# Nanobody mutants against a PTS EIIB type-2 domain

The target is a PTS EIIB type-2 domain-containing protein from Bacillota: MLHIVTICGCGMGSSVILKMNAEKALKDLDIEARLEVSDITTGKGAARTADLVLIGRELAYLVQDIDKPIIQLTSFVNKQEIKDKLREYCEANGIKQKL

The starting binder is a 126-residue nanobody (VHH): EVQLVESGGGLVQPGGSLRLSCAASGRTGRILIMAWYRQAPGKGRELVAGIRPSGSTNYADSVKGRFTISRDNAKNTLYLQMNSLRPEDTAVYYCAASRYLFLSDQYGDPSNMDFWGQGTLVTVSS

A model of the two together, with the target as the first chain:
């Protein structure tokens, strides 16, 4: 089971949007994953145990010392970006998914 | 940690070919993007070609049609096949890798790459 940590800024709306869009993308791709939603304060610690980190480009500097793959997102509302980048990670790592 | 070691550089005549290799070792599972950059004397480091985990590639305009980047994920090895070499291709060629999965417009800033090799010299001269 894939452990994915999302790190969002302070806005509660953006956390909900990212969570919804990431869950939708995982479902569409038929990826078995545990999605852990974090904020700036707790997200770095959670990221150290994750398989994969999803983070906004503007916050990527916060995870420079995390030794994990990091997907930078330009927009949390761009469902296709999230889905495409998750697909690409899974293909590179041999994780099963549907097209 | 991740180490990148380039090989395959050398002296070649114009019109010739070389194949560069870059072996990645250490904690390579966190590598997503890999790329080749080059630095000619007195110039800055510039993108040659990049490759995403999907195999999707990005080339500088100056090398399109002549250079081919490829990647063997099982061997953690990056390749650059350089054909029809020209004197302006003379440079130190660097292997680079990143934990970040970014878009093609981000290759132009070398600071987006986390890991760098020490480089291999390619000289194209008569």
């Amino acid at each position: 089971m894939l452990h994915i940590v999302t790190i969002c800024g302070c806005g509660m709306g953006s956390s909900v949007i990212l969570k919804m869009n990431a869950e939708k993308a995982l479902k569409d791709l038929d990826i078995e994953a545990r999605l852990e939603v974090s904020d700036i304060t707790t997200g770095k610690g959670a990221a150290r145990t994750a398989d994969l980190v999803l983070i906004g480009r503007e916050l990527a500097y916060l995870v420079q010392d995390i030794d994990k793959p990091i997907i930078q997102l330009t927009s949390f509302v761009n469902k296709q970006e999230i889905k495409d980048k998750l697909r690409e990670y899974c293909e590179a790592n041999g994780i099963k998914q549907k097209l | 940690e991740v180490q990148l070691v380039e090989s395959g550089g050398g002296l070649v005549q114009p019109g010739g070919s070389l194949r560069l290799s870059c072996a990645a070792s250490g904690r390579t599972g966190r590598i997503l993007i890999m790329a080749w950059y080059r630095q000619a004397p007195g110039k800055g480091r510039e993108l040659v070609a990049g490759i995403r985990p999907s195999g999707s590639t990005n080339y500088a305009d100056s090398v399109k049609g002549r250079f081919t980047i490829s990647r063997d994920n099982a061997k953690n090895t990056l390749y650059l096949q350089m054909n029809s070499l020209r004197p302006e291709d003379t440079a130190v060629y660097y292997c680079a890798a990143s934990r970040y999965l970014f878009l093609s417009d981000q290759y132009g800033d070398p600071s987006n790459m986390d890991f760098w090799g020490q480089g291999t010299l390619v000289t194209v001269s008569s």

The site spans a target strand (Ile70 to Gln72), the loop before it (Gln64 to Pro69) and a helical face carrying Lys85, Glu88, Tyr89 and Ala92, with Arg57 nearby. The binder's CDR3 pairs with the strand, CDR2 meets the helix, and CDR1 reaches both loop and helix. Numbering is sequential along each chain and follows no antibody scheme.

Every structure and outcome here is a computed prediction, with no binding measured. Each mutant is built on and compared with the baseline, the best design so far.

## Mutant 1: R99K

Binder Arg99, in CDR3, hydrogen-bonds to the backbone of target Val63, Gln64 and Ile66, while its main chain pairs with target Ile70. According to the structural model, R99K increases binding, and it enters the baseline.

Lys99 keeps these bonds except that to Val63 and rests against Ile70, while binder Tyr100 gains a bond to the target Gln64 backbone. The shorter cation may fit better among the loop's carbonyls.

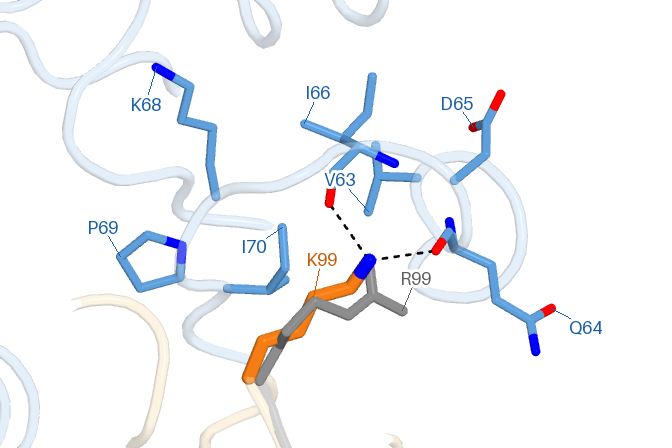
R99K beside target Val63, Gln64, Ile66 and Ile70, with the old side chain gray, the new one orange and target residues blue. Each close-up shows one of several predicted models, with close polar atoms joined by dashes; some don't hold up in repeat predictions, and the text doesn't count them.

## Mutant 2: R52A

Binder Arg52, in CDR2, forms a salt bridge with target Glu88 but lies near the like charge of target Lys85. What R52A does to predicted binding is reduce it sharply. The baseline stays.

The mutant has no reliable bound pose. The salt bridge, which alanine cannot make, probably outweighs any repulsion from Lys85.

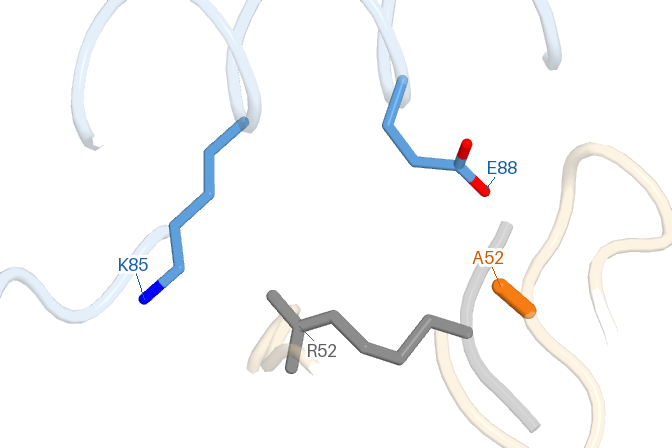
R52A with target Lys85 and Glu88.

## Mutant 3: P53H

Binder Pro53, in CDR2, sits against Glu88 and Ala92 of the target helix. The binding outlook for P53H is likely very negative, so proline stays.

The model cannot place this mutant with confidence. Histidine may be too bulky here, or the loop may depend on proline's rigidity.

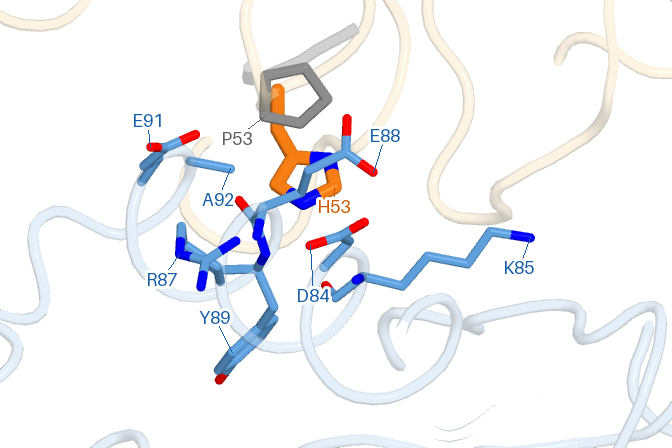
P53H laid onto the earlier design's pose, near target Glu88, Glu91 and Ala92.

## Mutant 4: Y100N

Binder Tyr100, in CDR3, lies across target Ala60, Gln64, Ile70 and Gln72, hydrogen-bonding to the backbone of Ala60 and Gln64. The model suggests that Y100N leaves affinity much higher than before. It is carried forward.

Asn100 still touches Ile70 and Gln72 and adds a hydrogen bond to Gln72, while binder Lys99 shifts its packing from target Ile70 to Asp67. A compact amide seems to suit this glutamine-lined spot better than a large ring does.

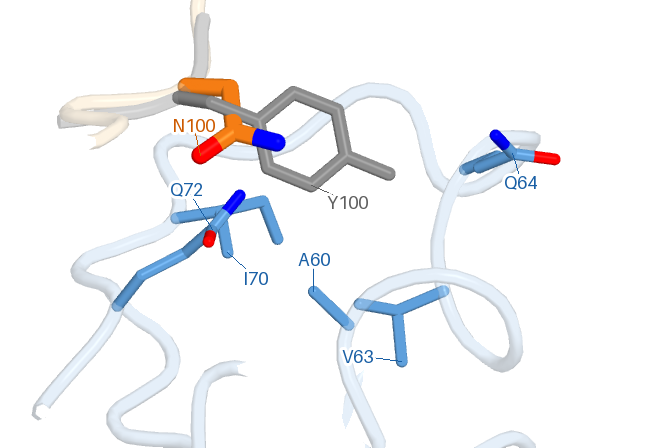
Y100N among target Ala60, Gln64, Ile70 and Gln72.

## Mutant 5: R52N and N100S

Binder Arg52 pairs with target Glu88, and binder Asn100 contacts target Ile70 and Gln72. According to the structural model, R52N with N100S greatly decreases binding. Neither is kept.

No dependable complex emerges. The result echoes R52A, which also removes the positive charge facing Glu88, but this mutant cannot separate the two mutations.

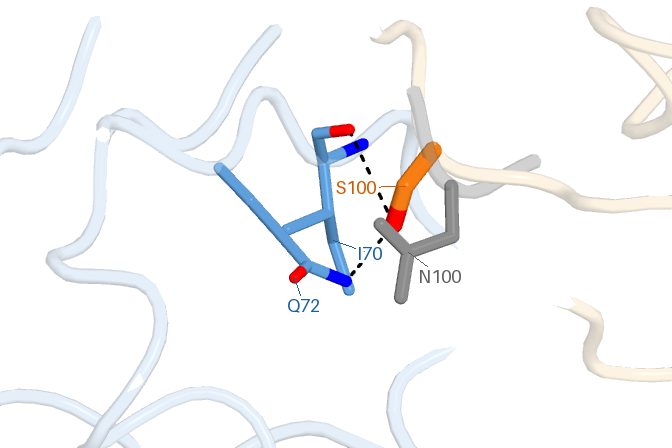
N100S with target Ile70 and Gln72.

## Mutant 6: G29S and L103D

Binder Gly29, in CDR1, only grazes target Pro69 and Asn93, while binder Leu103, in CDR3, leans on target Arg57 and Thr74. What G29S and L103D together do to predicted binding is improve it greatly. Both join the baseline.

Ser29 remains peripheral. Asp103 forms salt bridges with target Arg57 and Lys85, though it also approaches the negative Glu81. Binder Asn100 trades packing against target Gln72 for a hydrogen bond to Gln64, and binder Lys99 moves from target Asp67 onto Gln64 and Ile70. An acid between basic residues is a plausible explanation, but neither mutation is tested alone.

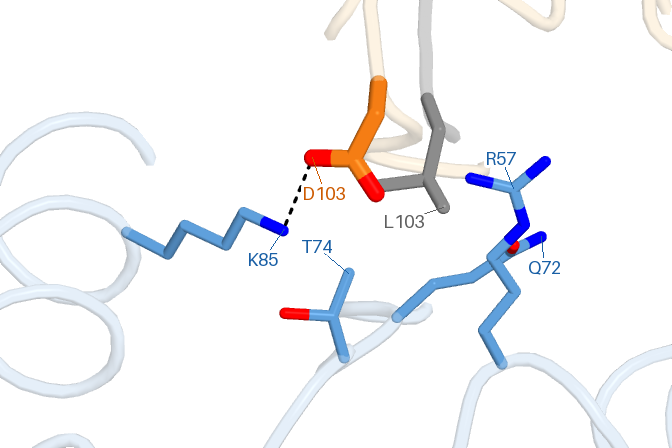
L103D with target Arg57, Gln72, Thr74 and Lys85.

## Mutant 7: N100I and D103H

Binder Asn100 hydrogen-bonds to target Gln64 and Gln72, and binder Asp103 bridges target Arg57 and Lys85. The binding outlook for N100I with D103H is likely negative, and the baseline holds.

Ile100 touches target Ile70 and Gln72 without hydrogen bonding. His103 lies against target Arg57 and Thr74 and hydrogen-bonds to Lys85, but the salt bridges are gone. Binder Lys99 also loses some contacts. Lost polar pairing at either position could be responsible.

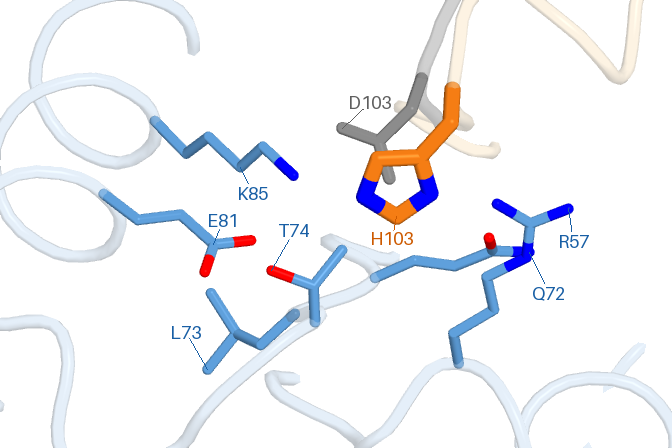
D103H with target Arg57, Thr74, Glu81 and Lys85.

## Mutant 8: K99W

Binder Lys99 bonds to the backbone of target Gln64 and Ile66 and lies along Gln64 and Ile70. The model suggests that K99W leaves affinity far lower than before. Lysine stays.

Trp99 keeps the main-chain pairing with Ile70 but rests on target Asp67 without bonding to the loop. Binder Asn100 and Gln106 lose their bonds to target Gln64 and Gln72, respectively. New CDR1 contacts apparently cannot compensate for a ring that misses the loop carbonyls.

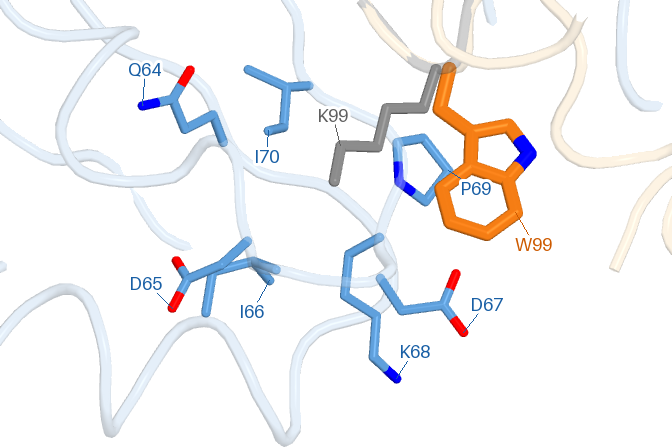
K99W beside target Gln64 through Ile70.

## Mutant 9: L101P

Binder Leu101, in CDR3, pairs its backbone with target Ile70 and Gln72 and nestles against Ile71, Lys85 and Glu88. The predicted effect of L101P is to reduce binding severely, and it is dropped.

The prediction settles on no trustworthy pose. Proline lacks a backbone NH and fits strands poorly, so it probably breaks the pairing as well as removing leucine's packing.

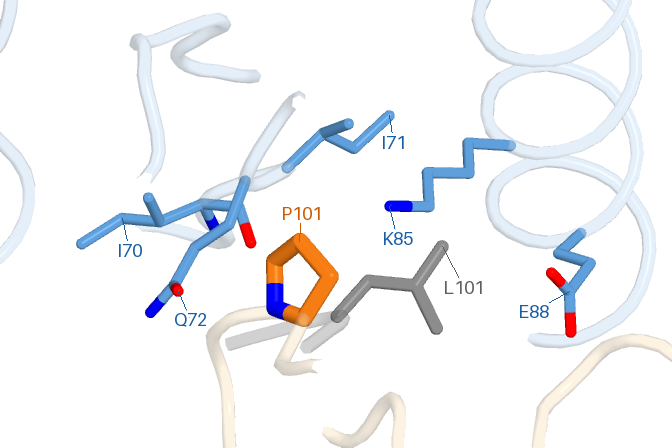
L101P laid onto the earlier design's pose, with target Ile70, Ile71, Gln72, Lys85 and Glu88.

## Mutant 10: D114N

Binder Asp114, in CDR3, makes only glancing contact with target Gln64. What D114N does to predicted binding is essentially nothing. The baseline keeps aspartate.

Asn114 is just as marginal, which suggests that this charge matters little to the interface.

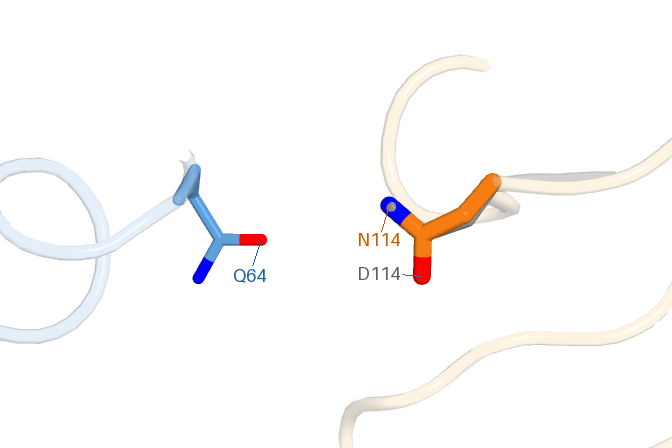
D114N near target Gln64.

## Mutant 11: K99L

Binder Lys99 donates hydrogen bonds to the backbone of target Gln64 and Ile66. The binding outlook for K99L is likely strongly negative, so the baseline is unchanged.

Leu99 retains the main-chain bond to target Ile70 and settles against Asp67 and Lys68. Binder Asn100 loses its bond to target Gln64, and the binder's framework Asn73 loses its bond to target Glu91. As with tryptophan, hydrophobic contact seems a poor substitute for bonding to the loop.

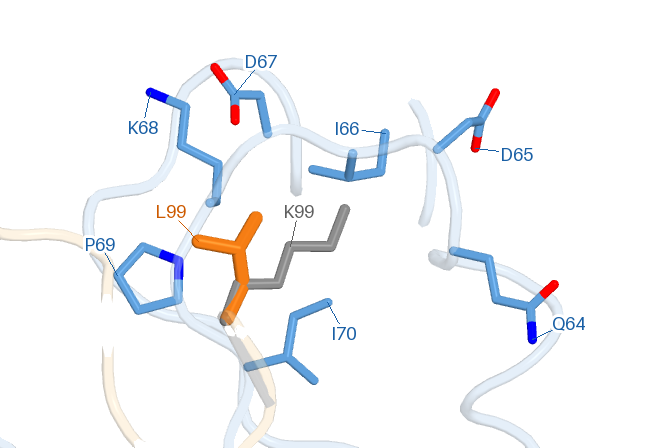
K99L with target Gln64, Ile66, Asp67, Lys68 and Ile70.

## Mutant 12: Q106Y

Binder Gln106, in CDR3, touches target Arg57 and hydrogen-bonds to target Gln72. The model suggests that Q106Y leaves affinity about where it was. Glutamine is retained.

Tyr106 still meets Arg57 but drops the Gln72 bond, while binder Asn73 gains contact with target Glu91 and Ala92. Either that bond is dispensable or the changes offset each other.

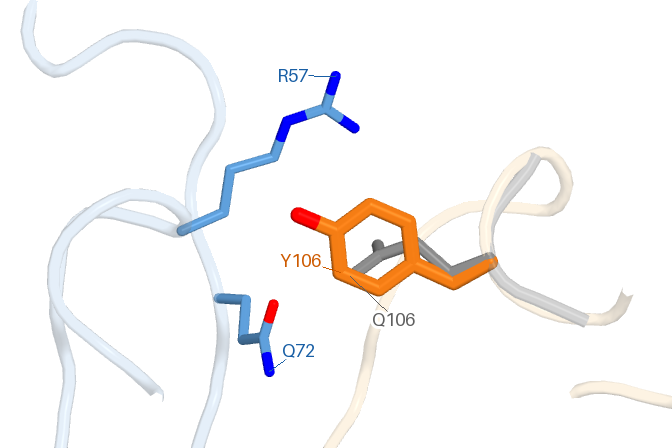
Q106Y with target Arg57 and Gln72.

## Mutant 13: N100S

Binder Asn100 links target Gln64 and Gln72 by hydrogen bonds and touches Ile70. According to the structural model, N100S on its own decreases binding. Asparagine stays.

Ser100 holds only the Gln72 bond. Binder Leu32 also slips off target Pro69, and binder Lys99 stops packing against target Gln64. Serine is probably too short to span the glutamines.

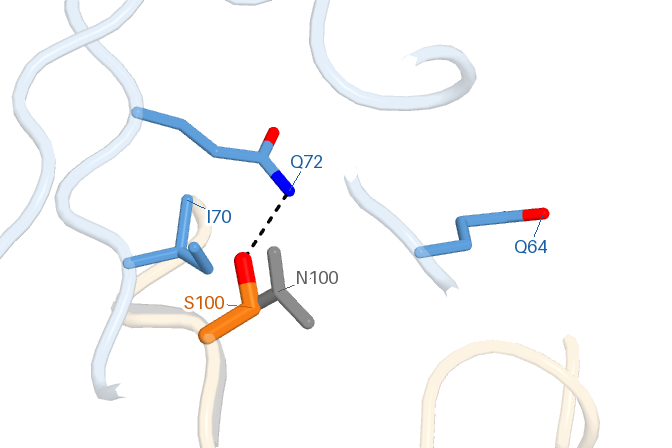
N100S with target Gln64, Ile70 and Gln72.

## Mutant 14: P53F

The ring of binder Pro53 contacts target Glu88 and Ala92. What P53F does to modelled binding is reduce it greatly, and it is set aside.

Phe53 lies against target Glu91 and Ala92 and makes a backbone hydrogen bond to Glu88, but binder Leu32 loses target Pro69 and Tyr89. The larger ring may shift the binder, and losing proline may also loosen CDR2.

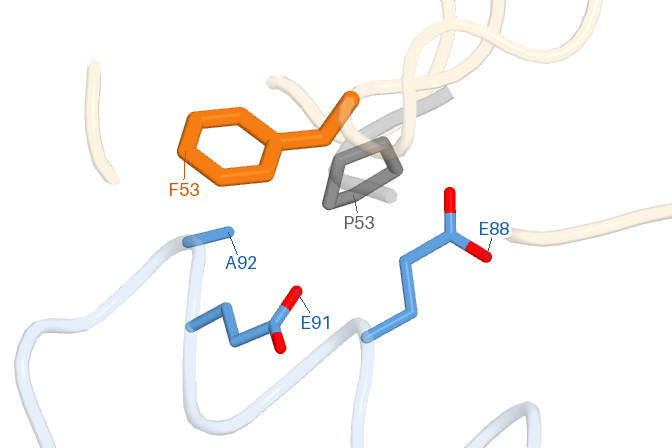
P53F with target Glu88, Glu91 and Ala92.

## Mutant 15: K99H

Binder Lys99 reaches the backbone of target Gln64 and Ile66. The binding outlook for K99H is likely negative, and lysine remains.

His99 bonds to the backbone of target Lys68 instead and keeps the Ile70 pairing, while binder Asn100 loses its bond to target Gln64. Retaining some bonding to the loop may explain why histidine costs less than tryptophan or leucine.

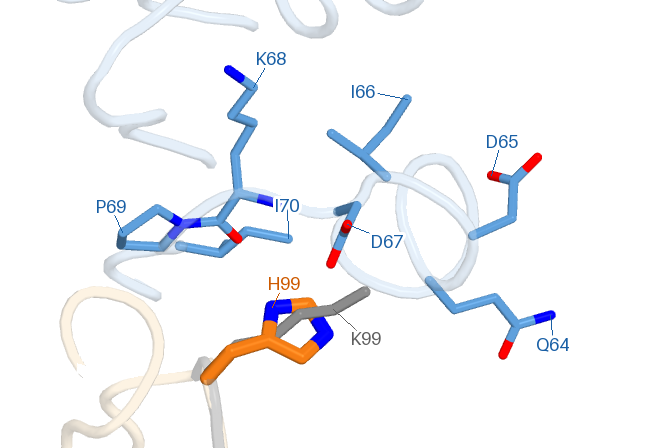
K99H with target Gln64, Ile66, Lys68 and Ile70.

## Mutant 16: L32F

Binder Leu32, in CDR1, covers a hydrophobic patch formed by target Pro69 and Tyr89. The model suggests that L32F leaves affinity lower than before. The baseline keeps leucine.

Phe32 holds those contacts and adds target Ile70 and Ile71, while binder Gln106 switches its hydrogen bond from target Gln72 to Arg57. The contacts do not explain the decline, though crowding beside the strand is possible.

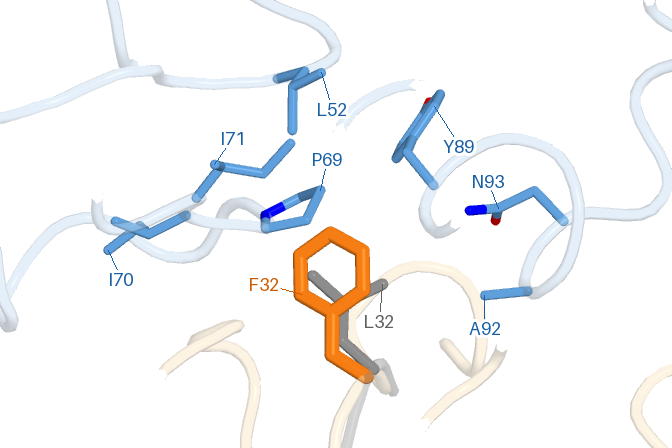
L32F with target Pro69, Ile70, Ile71 and Tyr89.

## Mutant 17: P53V

Binder Pro53, against target Glu88 and Ala92, is exchanged for a residue of similar size. According to the structural model, P53V decreases binding steeply. Proline stays.

Val53 touches the same residues, and binder Arg30 loses its bond to the target Asp67 backbone amid other small shifts. These contacts hardly account for so large a drop. Since histidine and phenylalanine also fare badly, proline's backbone constraint probably matters beyond its size.

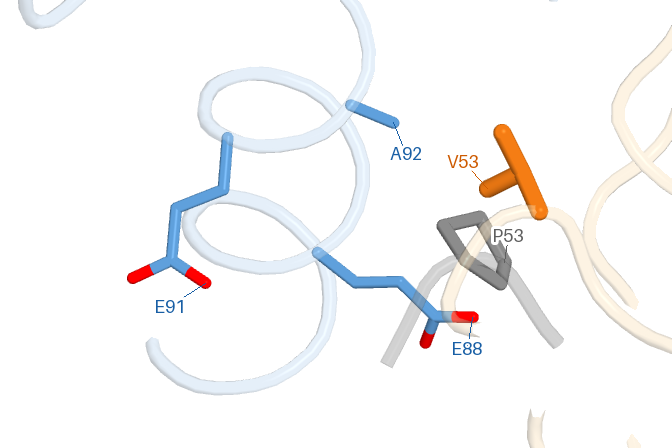
P53V with target Glu88, Glu91 and Ala92.

## The final design

The best design is mutant 6, which carries G29S, R99K, Y100N and L103D. It is predicted to bind far better than the start, and its interface is modelled with confidence.

Final sequence: EVQLVESGGGLVQPGGSLRLSCAASGRTSRILIMAWYRQAPGKGRELVAGIRPSGSTNYADSVKGRFTISRDNAKNTLYLQMNSLRPEDTAVYYCAASKNLFDSDQYGDPSNMDFWGQGTLVTVSS

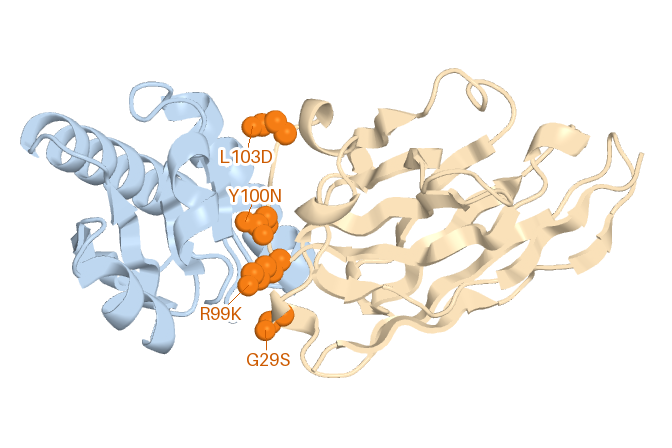
The whole final complex, with the target pale blue, the binder pale orange and side chains that differ from the start as orange spheres.

## What this target wants from a binder

The predictions favor a CDR3 that pairs its backbone with target Ile70 and Gln72, with binder Leu101 adding hydrophobic packing. At binder position 99 they favor a flexible cation that reaches the target's loop carbonyls, lysine ahead of arginine. Position 100 does best with asparagine, compact yet able to link target Gln64 and Gln72. An acid at 103 appears to suit target Arg57 and Lys85, although that evidence comes only from paired mutations.

Against the helix, the predictions favor binder Arg52 opposite target Glu88, with the rigid Pro53 beside it. In CDR1, leucine is preferred to phenylalanine at 32, and binder Arg27 and Arg30 form salt bridges with target Asp67 that no mutant tests. Binder positions 106 and 114 tolerate the substitutions tried.

The changes predicted to cost most are removing the charge at 52, replacing Pro53, putting a hydrophobic residue at 99 and placing proline at 101. Touching more of the target is no guarantee of a gain: tyrosine at 100 and phenylalanine at 32 both do so, yet the smaller asparagine and leucine are predicted to bind better.